The target is fructose-2,6-bisphosphatase from Limnospira, possibly one domain of the full protein.

Target sequence: MTQIWIRHGQCIANLQDKNYSFSSDEQDVLTEKGKAQANITALYIKNVFAPKTCLVSSTLTRAKQTSKIINNIVNESDNNLIVHEKLLIEKTNIESLADCAKRINIFLQKLNKNENYLIVTHGHVLQAIASIVLNLNARVSESLIFNNCGLTIIDNNQKLIALNSISHFSKDLLT

Starting binder sequence: MSDRRGLSVRVVRENGKVVIFFPARDGDEVAIIFSFPFDDDDDDFDPPFDDEDFEQLAAVLAHFGVSADEFREKLRRL

Computed backbone of the complex, before any changes:
């Protein structure tokens, strides 16, 4: 089972002050740059890794919009290949990274070992998966930064073979 | 004067943070990025990590074939 973990494309909240919040998740949509990031990422995945792959997405709007763009390109809009998963939502301030890692371990147990997966999620969830695979403490894990549509790749042996790979982007798309 | 991404370890001081970029093992297009609090008025780098945290960072870098000694040298030059 190969896993490609993807941070959602740039969203409106990514352009705001850290203290800003939306009244609803539906307002935090992808920017035009976020859509471009998802598009280029989908083309890279389709051409380099696999032409059709099971896609699992966080239920948050920014992740669903990212995963829809990726599914349209990689899976030719086959809605049977995309699943929305609440265990993949962003970590809140009341949840520790260790608690986030526990729910990500539950998510990993739900996956079919004979399948490959594209997984669209969030920055702190990616810190949690890095902490699991590399056995990192919370301070080191929480120092990791993941770019919008950066790729984190785990192979069949749970070996992390790429961490926030951005090789598919020009400089102007890095956020 | 702009560095090519991923050719060597890059350290940037910006907005009260130190951001460290590492090239991936198989190319200069992959970046491992860490962000630490840093006082912009203080020329000394004082990371929030103890020796054990530093060894974990070194292990991450070694996992991707990036020299932990180069990382330490770049930090000393901040």

Every structure and every binding call below is computed by prediction; none has been measured in a laboratory.

What happens if two neighbors on the binder's third strand, I32 and I33, are changed together, as I32Q/I33L?

Prediction: binding is improved, and this design becomes the incumbent. I32 sits against the target's L163; Q32 rests on the target's I145 instead. L33 keeps the paired backbone hydrogen bonds with I145 but loses the side-chain contact I33 had there. One possible reason is that glutamine suits a strand edge with both polar and greasy neighbors. The two changes are not separated.

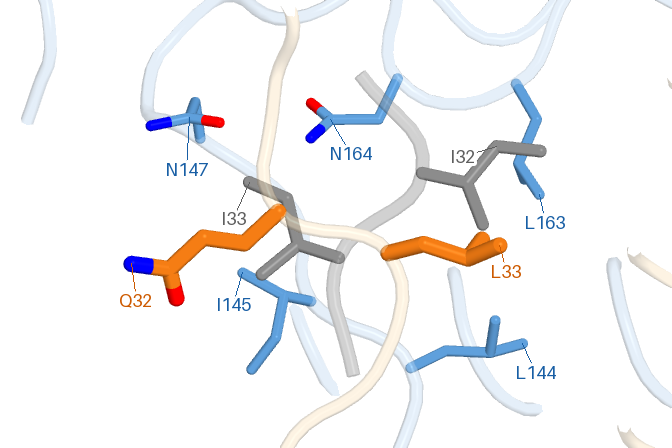
I32Q and I33L in close-up, with the old side chains gray, the new ones orange and the target's L144, I145, N147, L163 and N164 blue. Throughout, dashed lines are the polar contacts of just the one model drawn; the text counts only contacts that most of the models share.

Does the incumbent accept V30I/F34Y/Q56M, two strand changes and one on the first helix?

Prediction: binding is strongly reduced, so the incumbent stays. No reliable complex is modelled, so there are no new contacts to compare. In the incumbent, F34 lies against the target's V140, S143 and L144, while Q56 hydrogen-bonds to N137, both side chain and backbone. Methionine cannot make those side-chain hydrogen bonds, which probably contributes, but the three changes are not separated.

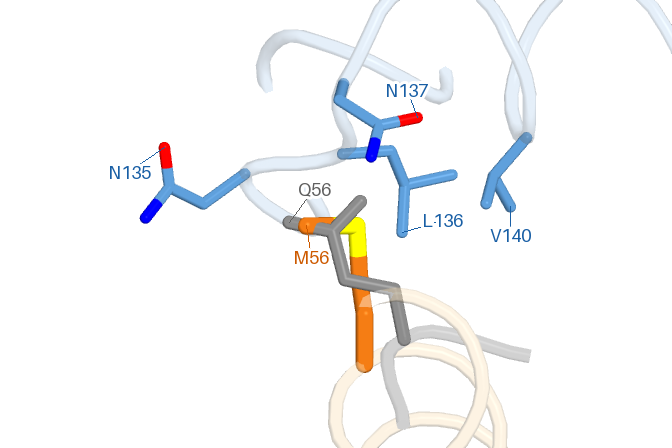
Q56M in close-up, with the target's N135, L136, N137 and V140.

What does R4F/F22L/H63N do, touching a loop, the second strand and the first helix?

Prediction: the design is expected to bind more weakly, and the incumbent is kept. Residue 4 has no lasting target contact before or after. F22 touches the target's L163 and N164, and L22 does not. H63 hydrogen-bonds to the backbone of L160, and N63 loses that bond. Leucine and asparagine are both smaller than the residues they replace, so reduced reach is a plausible cause, though which change matters most is unknown.

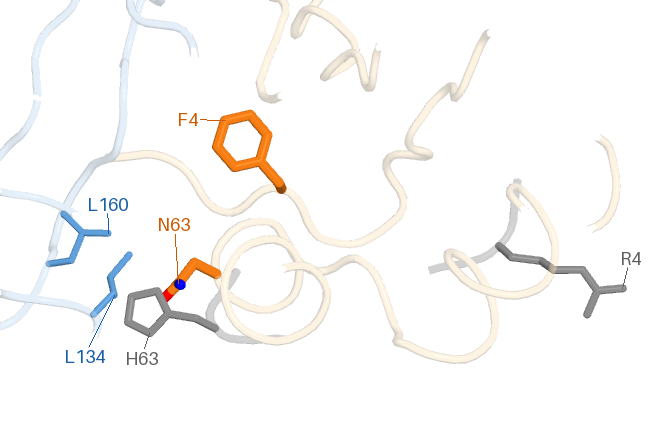
H63N and R4F in close-up, with the target's L134 and L160.

Can helix residues Q56 and F64 be replaced as Q56R/F64L?

Prediction: this is strongly deleterious, and the incumbent stands. Again no dependable complex is modelled. The incumbent's Q56 contacts L136, N137 and V140 of the target and hydrogen-bonds to N137, while F64 covers L163. Arginine brings a positive charge to a site that also holds the target's R139, so repulsion may play a part. The smaller L64 may matter too; the pair cannot be told apart.

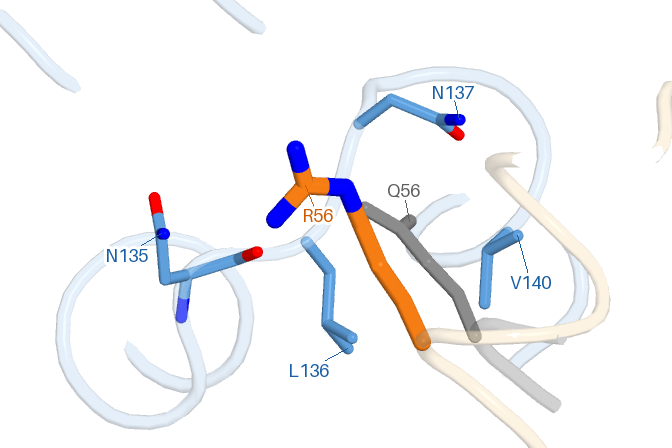
Q56R in close-up, the variant laid onto the earlier design's pose, with the target's N135, L136, N137 and V140.

What if one aromatic residue is enlarged and another made aliphatic, as F34W/F49M?

Prediction: binding is reduced, and the incumbent remains. W34 still touches the target's S143 and L144 but no longer V140. M49 loses the contact that F49, in the loop before the helix, makes with R139. Nearby, S35 also loses its side-chain contact with I145. An aromatic ring can sit favorably against a positively charged arginine, so losing F49 may hurt, but the share of each change is open.

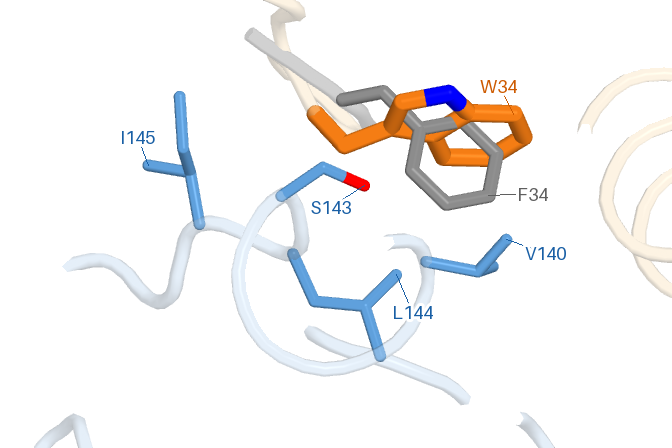
F34W in close-up, with the target's V140, S143, L144 and I145.

How does the incumbent respond to E29L/F49L/H63N?

Prediction: the combination is expected to diminish binding, so it is not carried forward. E29 lies against the target's K171, and L29 finds no stable partner. L49 loses the contact with R139, just as M49 does. N63, this time, keeps the hydrogen bond to the backbone of L160. Removing a negative charge beside a lysine is a likely cost, but it arrives together with the loss at position 49.

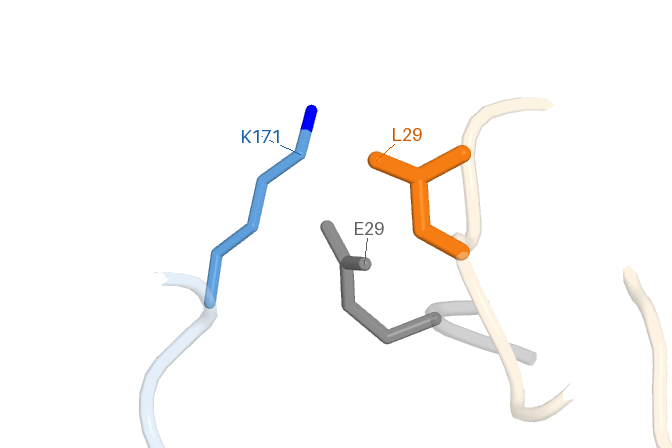
E29L in close-up, with the target's K171.

What does a single loop change, L7K, do?

Prediction: it is neutral; binding is essentially unchanged, and the incumbent is kept. Neither L7 nor K7 has a lasting contact with the target. That fits a position away from the interface, where swapping a greasy side chain for a charged one has little to act on.

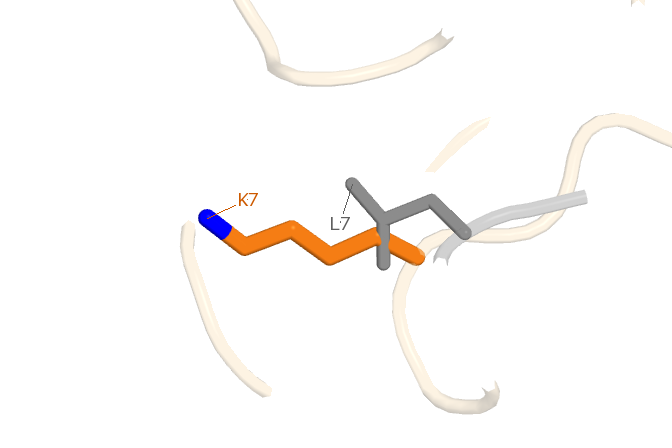
L7K in close-up, with no target residue close enough to be drawn.

Is F22E/L33V tolerated on the second and third strands?

Prediction: the design is expected to bind more weakly, and the incumbent stays. E22 loses F22's contacts with the target's L163 and N164. V33 keeps its backbone hydrogen bonds with I145. Contacts made by E29, F34 and H63 with K171, S143 and L160 also disappear. A charged side chain is a poor match for greasy L163, so F22E is the likelier culprit, though this is not isolated.

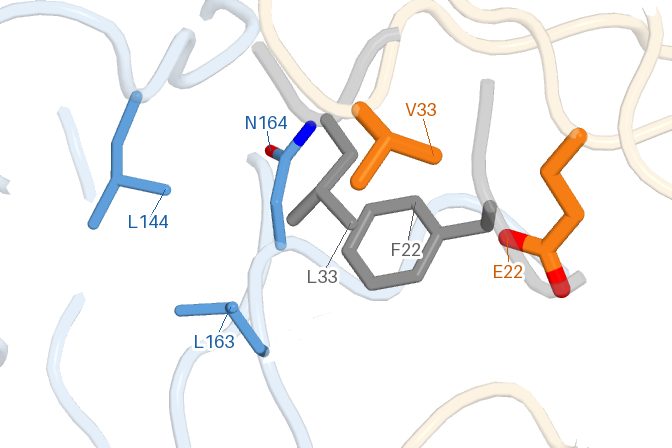
L33V and F22E in close-up, with the target's L144, L163 and N164.

What follows from F34N/D53L, which makes a greasy strand position polar and an acidic helix position greasy?

Prediction: binding is strongly reduced, and the incumbent holds. No trustworthy complex is modelled. The incumbent's D53 forms a salt bridge with the target's R139 and a hydrogen bond to N137; leucine can do neither. Asparagine is also a weaker partner than phenylalanine for V140 and L144. Both changes look costly, but their shares are unknown.

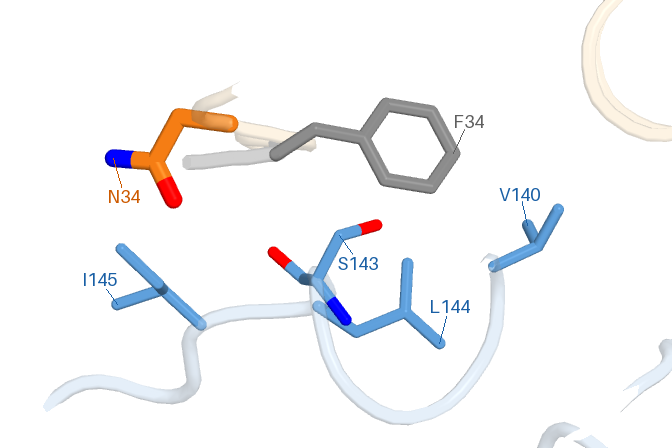
F34N in close-up, with the target's V140, S143, L144 and I145.

And A31L/D53K, a larger strand residue with a reversed helix charge?

Prediction: this is strongly deleterious, and the incumbent is retained. Here too, the complex is not modelled with any certainty. A31 touches the target's I166, while D53 pairs with R139. Lysine places positive charge facing positive charge, a probable source of trouble, although A31L may contribute.

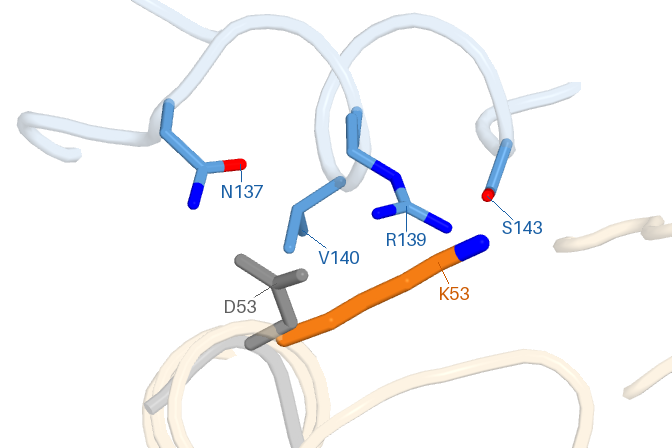
D53K in close-up, with the target's N137, R139, V140 and S143.

What does S2P do near the start of the chain?

Prediction: this single change is beneficial, and the design becomes the incumbent. Neither S2 nor P2 has a steady contact with the target, so the contacts do not explain the gain. Proline does stiffen a chain, which may help, but that is only a guess.

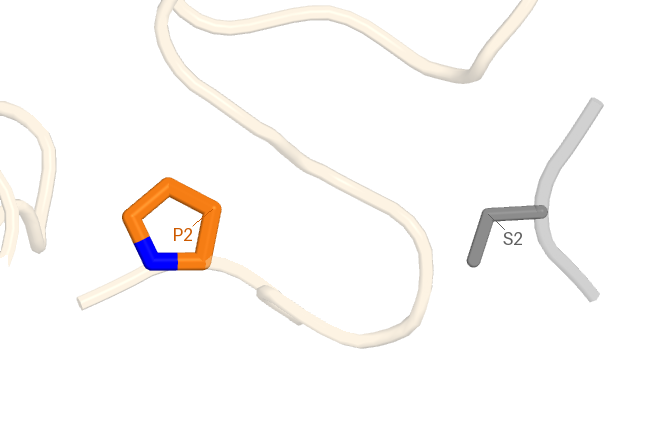
S2P in close-up, the old binder laid onto the new pose, with no target residue close enough to be drawn.

Can L33F/D53E improve on it, with a bulkier strand residue and a longer acid?

Prediction: binding is strongly reduced, so the incumbent is unchanged. F33 keeps the backbone hydrogen bonds with I145 and adds a side-chain contact there. E53 keeps the salt bridge with R139 but loses the hydrogen bond to N137, and Q56 loses its own bond to N137. The binder also shifts on the target. Charge alone evidently does not secure this design; the longer acid or the bulkier F33 may disturb the fit.

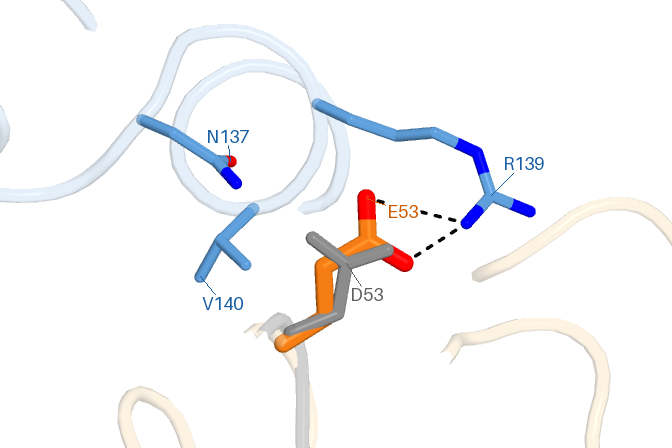
D53E in close-up, with the target's N137, R139 and V140.

What happens when two greasy residues are trimmed, as F36I/L57V?

Prediction: the pair is expected to boost binding, and it becomes the incumbent. I36 touches the target's S143 only lightly, where F36 makes fuller contact, and V57 still meets V140. D50 gains a salt bridge with R139, while P48 and Q56 each lose a hydrogen bond. With gains and losses mixed, the contacts do not clearly explain the improvement.

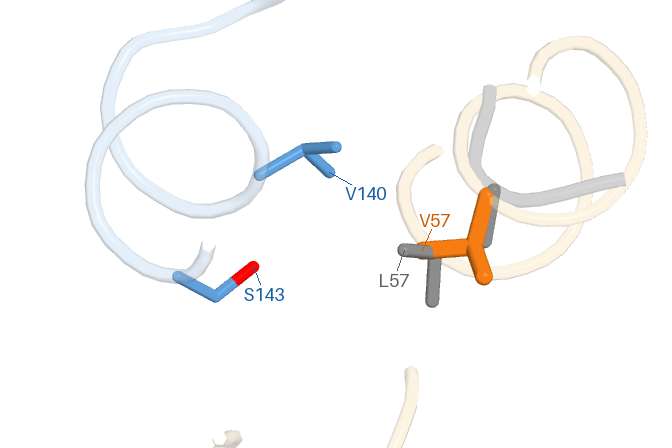
L57V in close-up, with the target's V140 and S143.

What does R4F/E29L/E55A do to this design?

Prediction: binding is improved, and this becomes the incumbent. F4 now reaches the target's A162, L163 and S165. L29 gives up E29's salt bridge with K171 for contacts with I166 and L174. Residue 55 touches nothing before or after. The binder shifts, M1 meets F49, and P2 meets I153 and A162, although D50 loses its salt bridge. New greasy contacts are the likely reason, but the three changes come as a set.

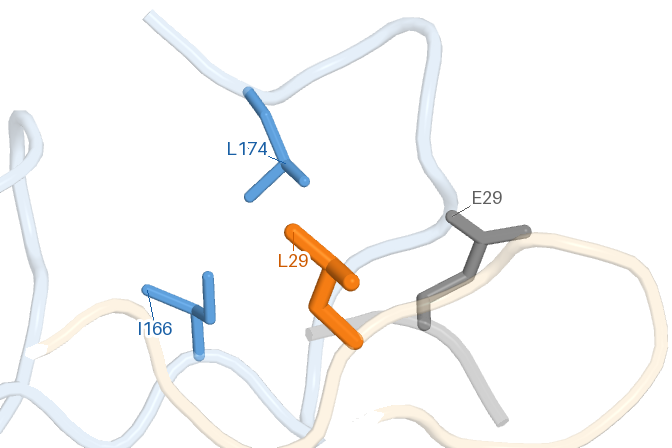
E29L in close-up, the old binder laid onto the new pose, with the target's I166 and L174.

Does the incumbent tolerate V30A/D53T?

Prediction: it is expected to bind far more weakly, and the incumbent stays. V30 shares backbone hydrogen bonds with the target's I166 and S167; A30 keeps only a light touch on I166 and L174. T53 still meets V140 but loses the hydrogen bond to N137. The contacts of M1 and P2 vanish as well. Alanine's smaller side chain may hold this strand less firmly.

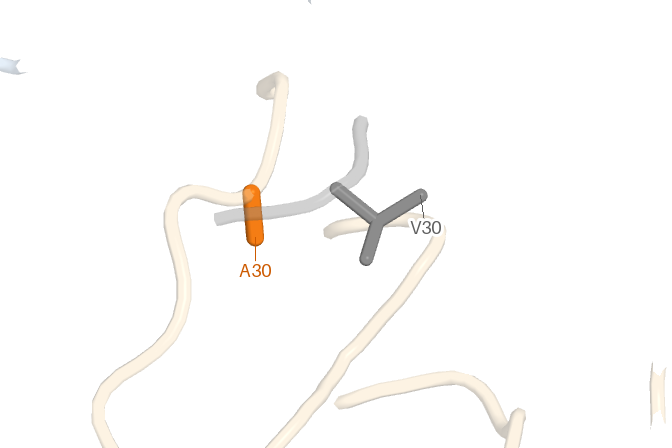
V30A in close-up, the old binder laid onto the new pose, with no target residue close enough to be drawn.

And V30A/K74A, which pairs the same strand change with one on the second helix?

Prediction: binding is again strongly reduced, and the incumbent is kept. A30 loses the backbone hydrogen bonds with I166 and S167, and M1 and P2 lose their contacts once more. K74 has no target contact before or after, so V30A is the likelier cause, though it is never tried alone.

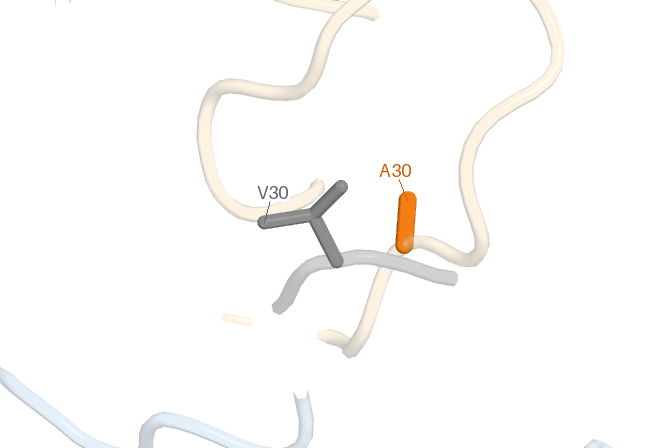
V30A in close-up, the old binder laid onto the new pose, with no target residue close enough to be drawn.

Which design finishes as the best?

Prediction: it is the R4F/E29L/E55A design, which also carries I32Q/I33L, S2P and F36I/L57V, and it is expected to bind far more tightly than the starting design.

Best binder sequence: MPDFRGLSVRVVRENGKVVIFFPARDGDLVAQLFSIPFDDDDDDFDPPFDDEDFAQVAAVLAHFGVSADEFREKLRRL

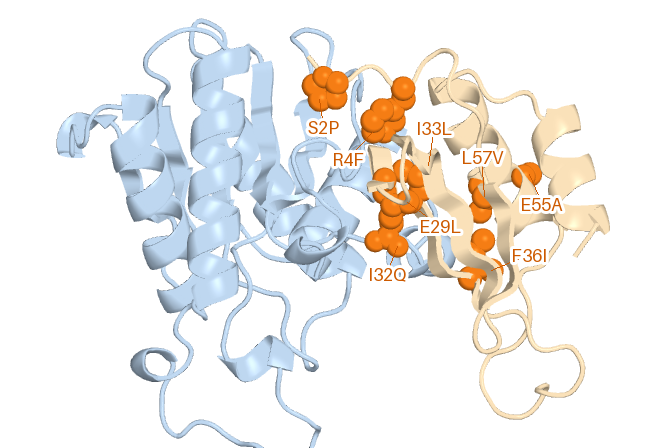
The whole final complex, target pale blue and binder pale orange, with side chains that differ from the start as orange spheres.

What, then, does this target want from a binder?

Prediction: the models favor a strand that pairs through its backbone with the target's I145, S143, I166 and S167, beside a helix that meets L134 to V140. At position 30, keep valine; both designs with alanine fall far behind. At 34, keep phenylalanine against V140 and L144, since designs with tyrosine, tryptophan or asparagine all do worse, always alongside other changes. Position 33 does well with leucine.

On the helix, 53 favors aspartate and 56 glutamine, both bonded to N137. Every replacement tried is costly, including glutamate at 53, but none is tested alone. Phenylalanine at 49, near R139, also looks worth keeping.

Around A162, L163 and I166, greasy side chains at 4 and 29 are favored in the final setting, yet each appears in a losing combination earlier, so context matters. Avoid positive charge near R139 and a charged residue at 22, with the caution that these lessons come from combined changes.